Scientist: The target is the manganese transport regulator from Bacillota: MEKSYLNEGFHTFRNYQLQKREQEQNSSRMTASMEDYLEMIYRHCLKEGFVRTNQLAGQLNVQASSVTKIVQKLAALGLLDYQKYSVIQLTDQGRALGCYLLSRHLIVENFLRMIGVDSNCLLRDTEMIEHQLSSDTVRKIQQLYHFLKDNPAVLKQFKEYQVRQNQEKPGHNYKVRLKKHAAKTGDDKGQAGDS

The starting nanobody, numbered sequentially along its chain, is: ELQLVESGGGLVQAGGSLTVSCAASGFTLSYYIMGWSRQAPGKERELVAYILGGLIIHYEDTVKGRFTISRDNAKNTLYLQMNSLKPEDTAMYYCARIRPGSLDADYWGQGTQVTVSG

Colleague: All structures and effects on binding here are computed predictions, presumably reasonable but not measured.

Scientist: With the binder's Ile57 to Leu in CDR2, is binding tightened or loosened?

Colleague: Greatly loosened, the prediction suggests. Ile57 only grazes the target's His146, yet with Leu the nanobody has no reliable placement. That slight contact doesn't explain so large a loss.

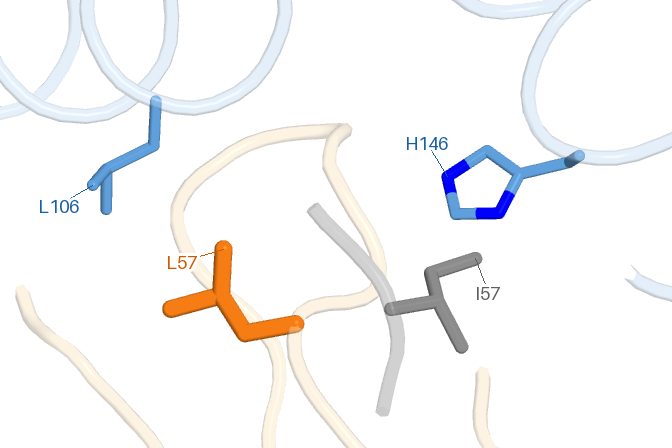
Ile57 to Leu overlaid on the earlier pose, with the old side chain gray, the new one orange, and target Leu106 and His146 blue. Only one of the repeated predictions is pictured each time, with dashes for its possible hydrogen bonds; only those that persist from model to model count as bonds in the text.

Scientist: What does Pro100 to Phe, in CDR3, do to the interaction?

Colleague: It is predicted to tighten it. Phe keeps proline's contacts with target Leu46 and Leu102 and adds Arg43, while binder Ile33 now meets target Leu46. The larger ring probably covers these helical leucines better. This becomes the running best.

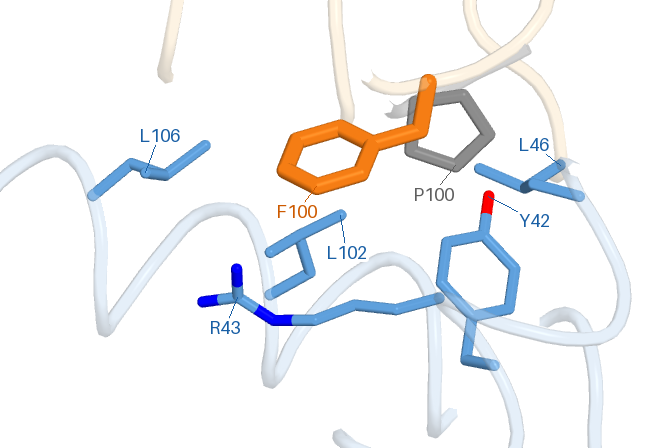
Pro100 to Phe beside target Arg43, Leu46 and Leu102.

Scientist: Which way does Tyr32 to Arg, in CDR1, shift affinity?

Colleague: Sharply downward, by prediction. Tyr32 rests against target Leu46 and Arg95 and hydrogen-bonds to the latter, whereas the variant finds no convincing fit. Arg plausibly sacrifices ring packing and brings like charges together.

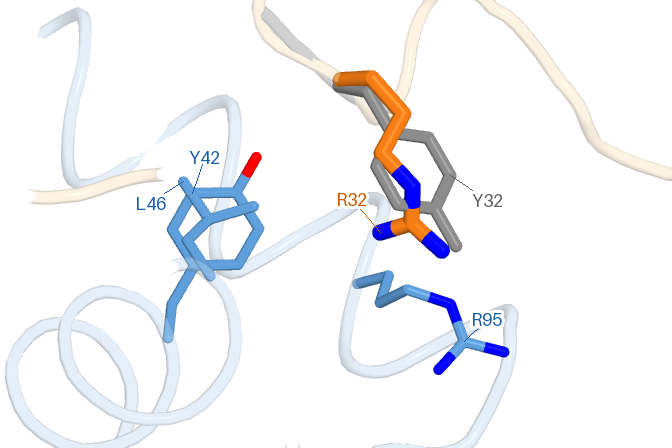
Tyr32 to Arg on the earlier pose, near target Tyr42, Leu46 and Arg95.

Scientist: For tighter binding, is it worth synthesizing Tyr31 to Glu, Leu55 to Asp and Phe100 to Trp together?

Colleague: No, it is expected to bind far worse. In CDR1, Tyr31 lies against target Asp92, Arg95 and Ala96; in CDR2, Leu55 nestles among target Tyr100, Ser103, Val138 and Gln142. The variant has no dependable pose. Acidic groups may suit neither patch, or Trp may be too bulky, but this step can't separate them.

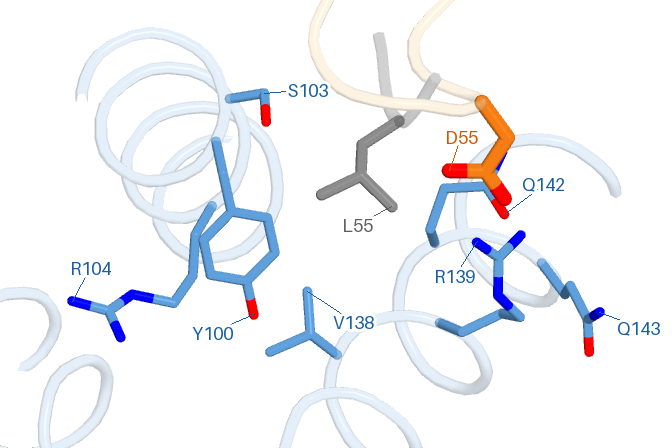
Leu55 to Asp on the earlier pose, near target Tyr100, Ser103, Val138 and Gln142.

Scientist: Does combining Ile33 to Arg, Leu55 to Asp and Ile56 to Leu enhance affinity over the running best?

Colleague: No, predicted affinity is greatly diminished, and the binding geometry becomes uncertain. Charges replace hydrophobic side chains at 33 and 55, while the edit at 56 reshapes a CDR2 residue lying against target Ser103, Leu106 and Ile107. Any of these could contribute.

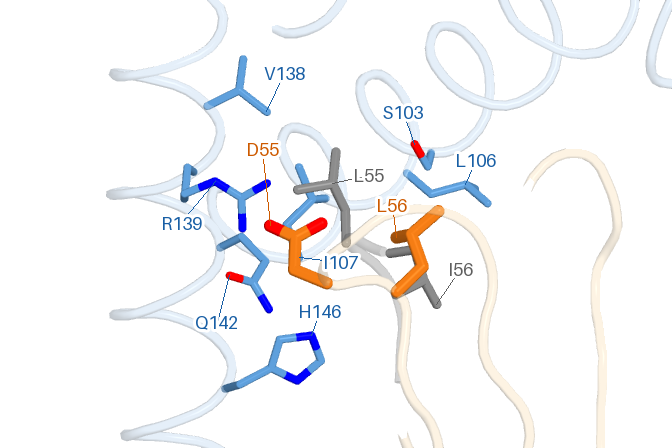
Leu55 to Asp and Ile56 to Leu on the earlier pose, near target Ser103, Leu106, Ile107 and Gln142.

Scientist: Do Tyr31 to Phe, Tyr32 to Trp and Gly54 to Asp together tighten or loosen binding?

Colleague: They loosen it severely in the prediction, leaving no trustworthy pose. Both tyrosine hydroxyls disappear near target Arg95, and a charge replaces a CDR2 glycine that skims target Gln142. The responsibility remains unresolved.

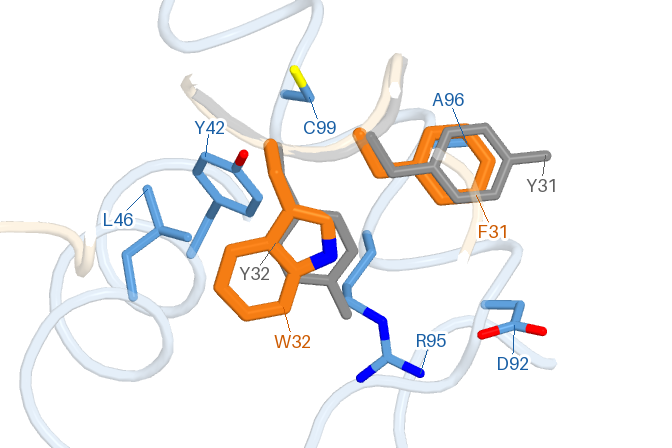
Tyr31 to Phe and Tyr32 to Trp on the earlier pose, near target Tyr42, Leu46, Asp92 and Arg95.

Scientist: Tell me what Ile98 to Leu, in CDR3, does to the interaction.

Colleague: It tightens the modelled interaction. Ile has no consistent target contact and Leu merely brushes target Leu46, so contacts hardly explain the gain. Leu98 joins Phe100 in the running best.

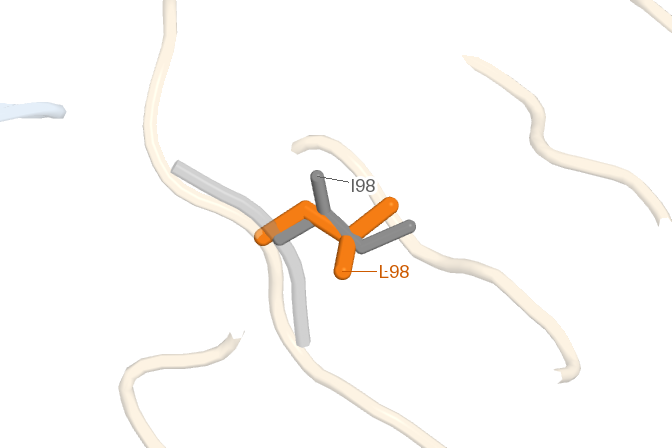
Ile98 to Leu, with no target residue close enough to draw.

Scientist: Where does affinity go with Leu52 to Ile, Ile57 to Tyr and Phe100 to Tyr?

Colleague: Upward, as computed. In CDR2, Ile52 keeps target Leu102 and adds Ser103, and Tyr57 leans on target His146, which Ile only grazed. Binder Tyr100 retains the ring's contacts and adds a hydrogen bond to target Arg43. All three edits carry forward, though none can claim the gain alone.

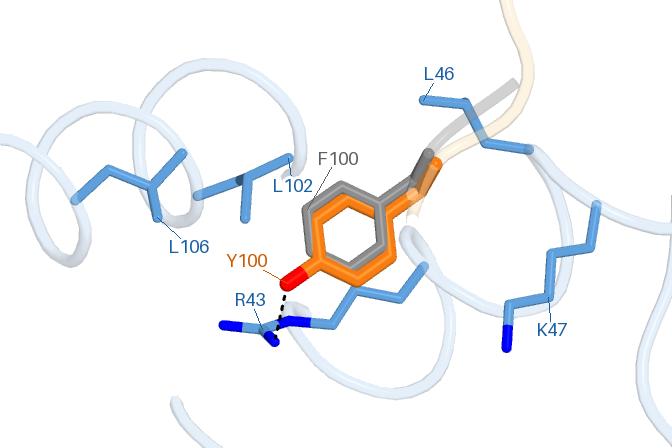
Phe100 to Tyr beside target Arg43, Leu46 and Leu102.

Scientist: Is Arg99 to Leu, in CDR3, worth making for tighter binding?

Colleague: Probably not; predicted binding looks unchanged. Arg99 lies along target Leu46 and Lys47, while Leu scarcely reaches Leu46. Those contacts seem to add little on balance. Arg stays.

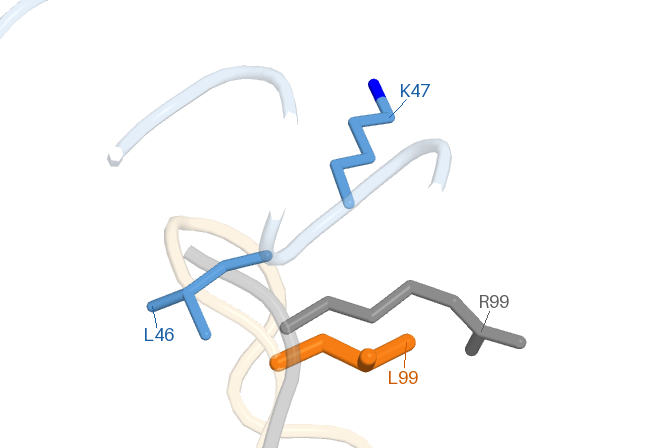
Arg99 to Leu beside target Leu46 and Lys47.

Scientist: Does Arg99 to Phe improve on the running best's affinity?

Colleague: No, computed affinity is diminished. Phe keeps target Lys47 but loses Leu46, and binder Tyr100 trades target Leu46 for Leu106. Since Leu is tolerated at 99, the cost may come from Phe disturbing its neighbor.

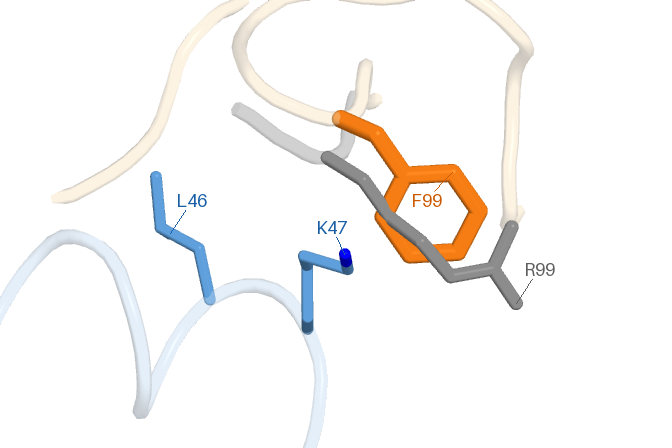
Arg99 to Phe beside target Leu46 and Lys47.

Scientist: With Gly53 to Lys in CDR2, is binding tighter or looser?

Colleague: Looser, according to the prediction. Gly lightly touches target Cys99 and Ser103. Lys presses against target Cys99 and Tyr100, but binder Ile52 loses target Leu102. The added bulk may nudge the loop off a more useful hydrophobic contact.

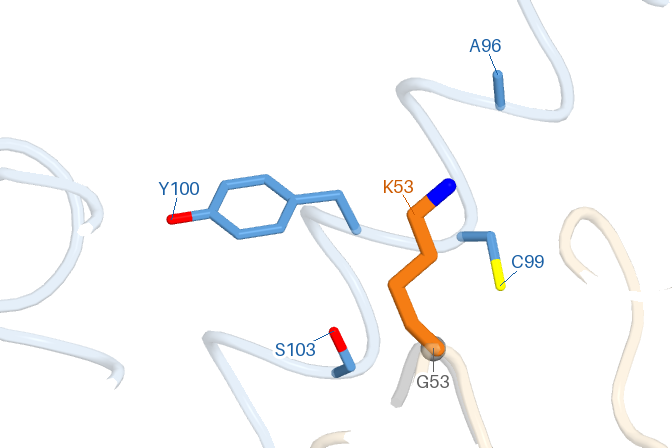
Gly53 to Lys beside target Cys99, Tyr100 and Ser103.

Scientist: What do Tyr32 to Gln, Ile33 to Phe and Tyr57 to Ala do together?

Colleague: They are predicted to loosen the interaction greatly, and no clear pose emerges. The rings against target Arg95 and His146 are gone, and Phe may crowd target Leu46 where Ile33 fitted. Their separate costs are unknown.

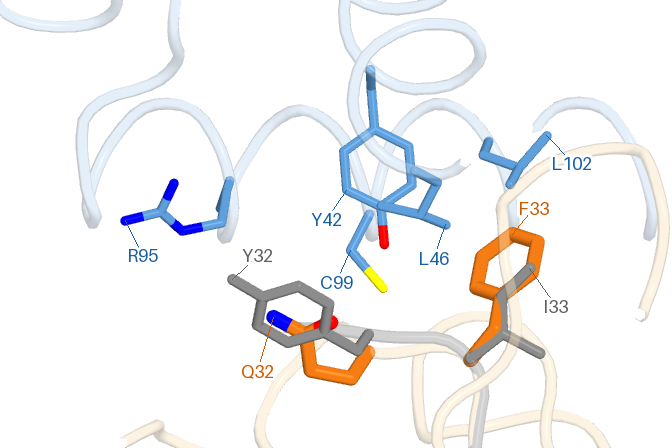
Tyr32 to Gln and Ile33 to Phe on the earlier pose, near target Leu46, Arg95 and Leu102.

Scientist: Predict how Ile52 to Ser shifts affinity.

Colleague: Expect a steep drop. Ile52 covers target Leu102 and Ser103, and with Ser the nanobody can't be placed reliably. Leu and Ile both fit here, so a small polar residue probably leaves needed hydrophobic packing unfilled.

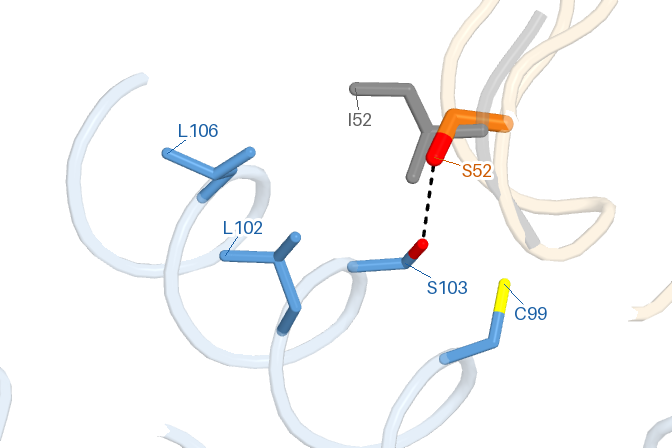
Ile52 to Ser near target Leu102, Ser103 and Leu106.

Scientist: Is the binder's Tyr100 to Phe worth synthesizing for a tighter grip?

Colleague: Probably not; modelled binding is about the same. Phe loses the hydrogen bond to target Arg43 but still contacts Arg43, Leu46 and Leu102. The ring seems to do the work, suggesting that the earlier combined gain comes from position 52, 57 or both. Tyr stays.

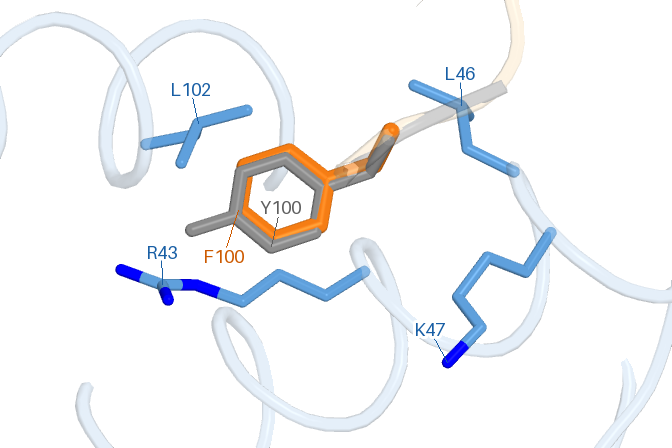
Binder Tyr100 to Phe beside target Arg43, Leu46 and Leu102.

Scientist: Is affinity enhanced by Tyr32 to Arg, Gly53 to Arg and Tyr100 to Arg in the binder?

Colleague: No, it is predicted to fall drastically, with no credible pose. Positive charges replace the rings beside target Arg95 and Arg43, and position 53 gains bulk. Repulsion, lost packing and crowding are all plausible.

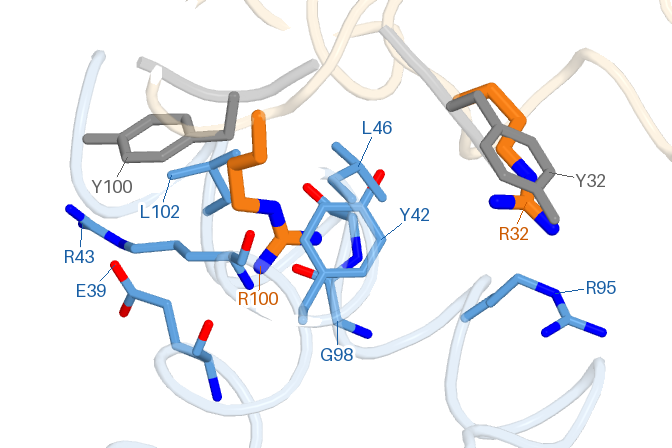
Binder Tyr100 to Arg and Tyr32 to Arg on the earlier pose, near target Arg43, Leu46, Arg95 and Leu102.

Scientist: Do the binder edits Leu55 to Ser, Tyr57 to Gln and Tyr100 to Asp tighten or loosen binding?

Colleague: Modelled binding is far looser, and the placement is uncertain. Polar or charged groups replace side chains that cover target Val138, His146, Leu46 and Leu102. Lost packing is a likely cause, though no edit is isolated.

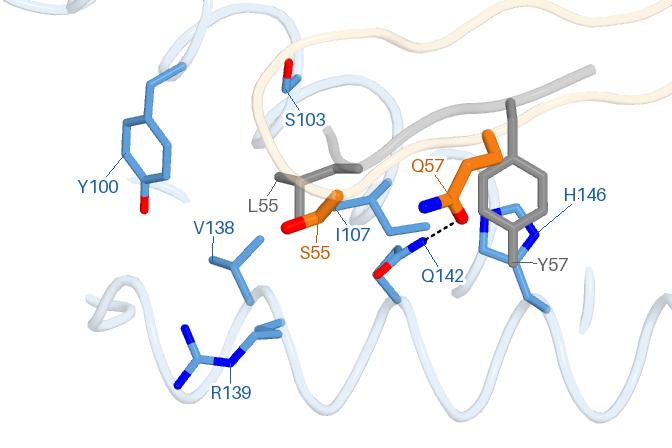
Leu55 to Ser and Tyr57 to Gln near target Tyr100, Val138, Gln142 and His146.

Scientist: What does Leu55 to Asp do by itself?

Colleague: It loosens the predicted interaction. Asp keeps the backbone hydrogen bonds to target Gln142 and His146 and still rests on Gln142, but loses target Tyr100, Ser103 and Val138. Binder Ile52 also leaves target Leu102 and Ser103. A short carboxylate seems ill suited to this partly hydrophobic patch. The loss is milder than in the combinations containing it, hinting that their other edits also hurt, although the backgrounds differ.

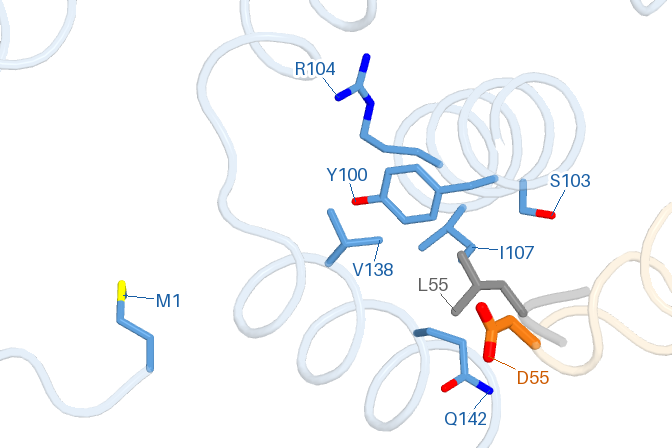
Leu55 to Asp beside target Tyr100, Ser103, Val138 and Gln142.

Scientist: Which design ranks best overall?

Colleague: The one carrying Leu52 to Ile, Ile57 to Tyr, Ile98 to Leu and Pro100 to Tyr. It has a confidently modelled interface and is predicted to bind far better than the start: ELQLVESGGGLVQAGGSLTVSCAASGFTLSYYIMGWSRQAPGKERELVAYIIGGLIYHYEDTVKGRFTISRDNAKNTLYLQMNSLKPEDTAMYYCARLRYGSLDADYWGQGTQVTVSG

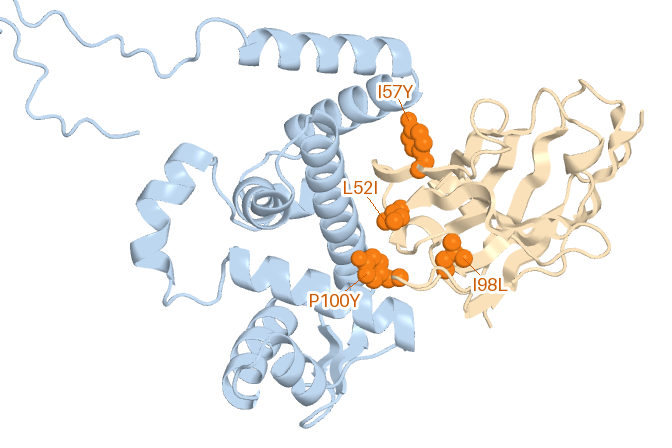
The final complex, with the target pale blue, the binder pale orange, and side chains that differ from the start as orange spheres.

Scientist: What does this target want from a binder?

Colleague: The predictions favor aromatic and aliphatic side chains laid across its helices. That means Phe or Tyr at binder position 100 against target Arg43, Leu46 and Leu102, and Tyr32 against target Leu46 and Arg95. In CDR2, they favor Ile or Leu at 52 on target Leu102, a small Gly53, and Leu55 against target Tyr100 and Val138.

Binder Tyr31, Ile33, Ile56 and Tyr57 extend the interface, though their individual worth is less certain. Leu is preferred to Ile at 98, and position 99 accepts Arg or Leu.

The predictions disfavor charge at 32 or 55, Ser at 52, Lys at 53, Phe at 99 and even the conservative Leu at 57. Overall, they favor preserving close hydrophobic packing over adding polar or charged groups.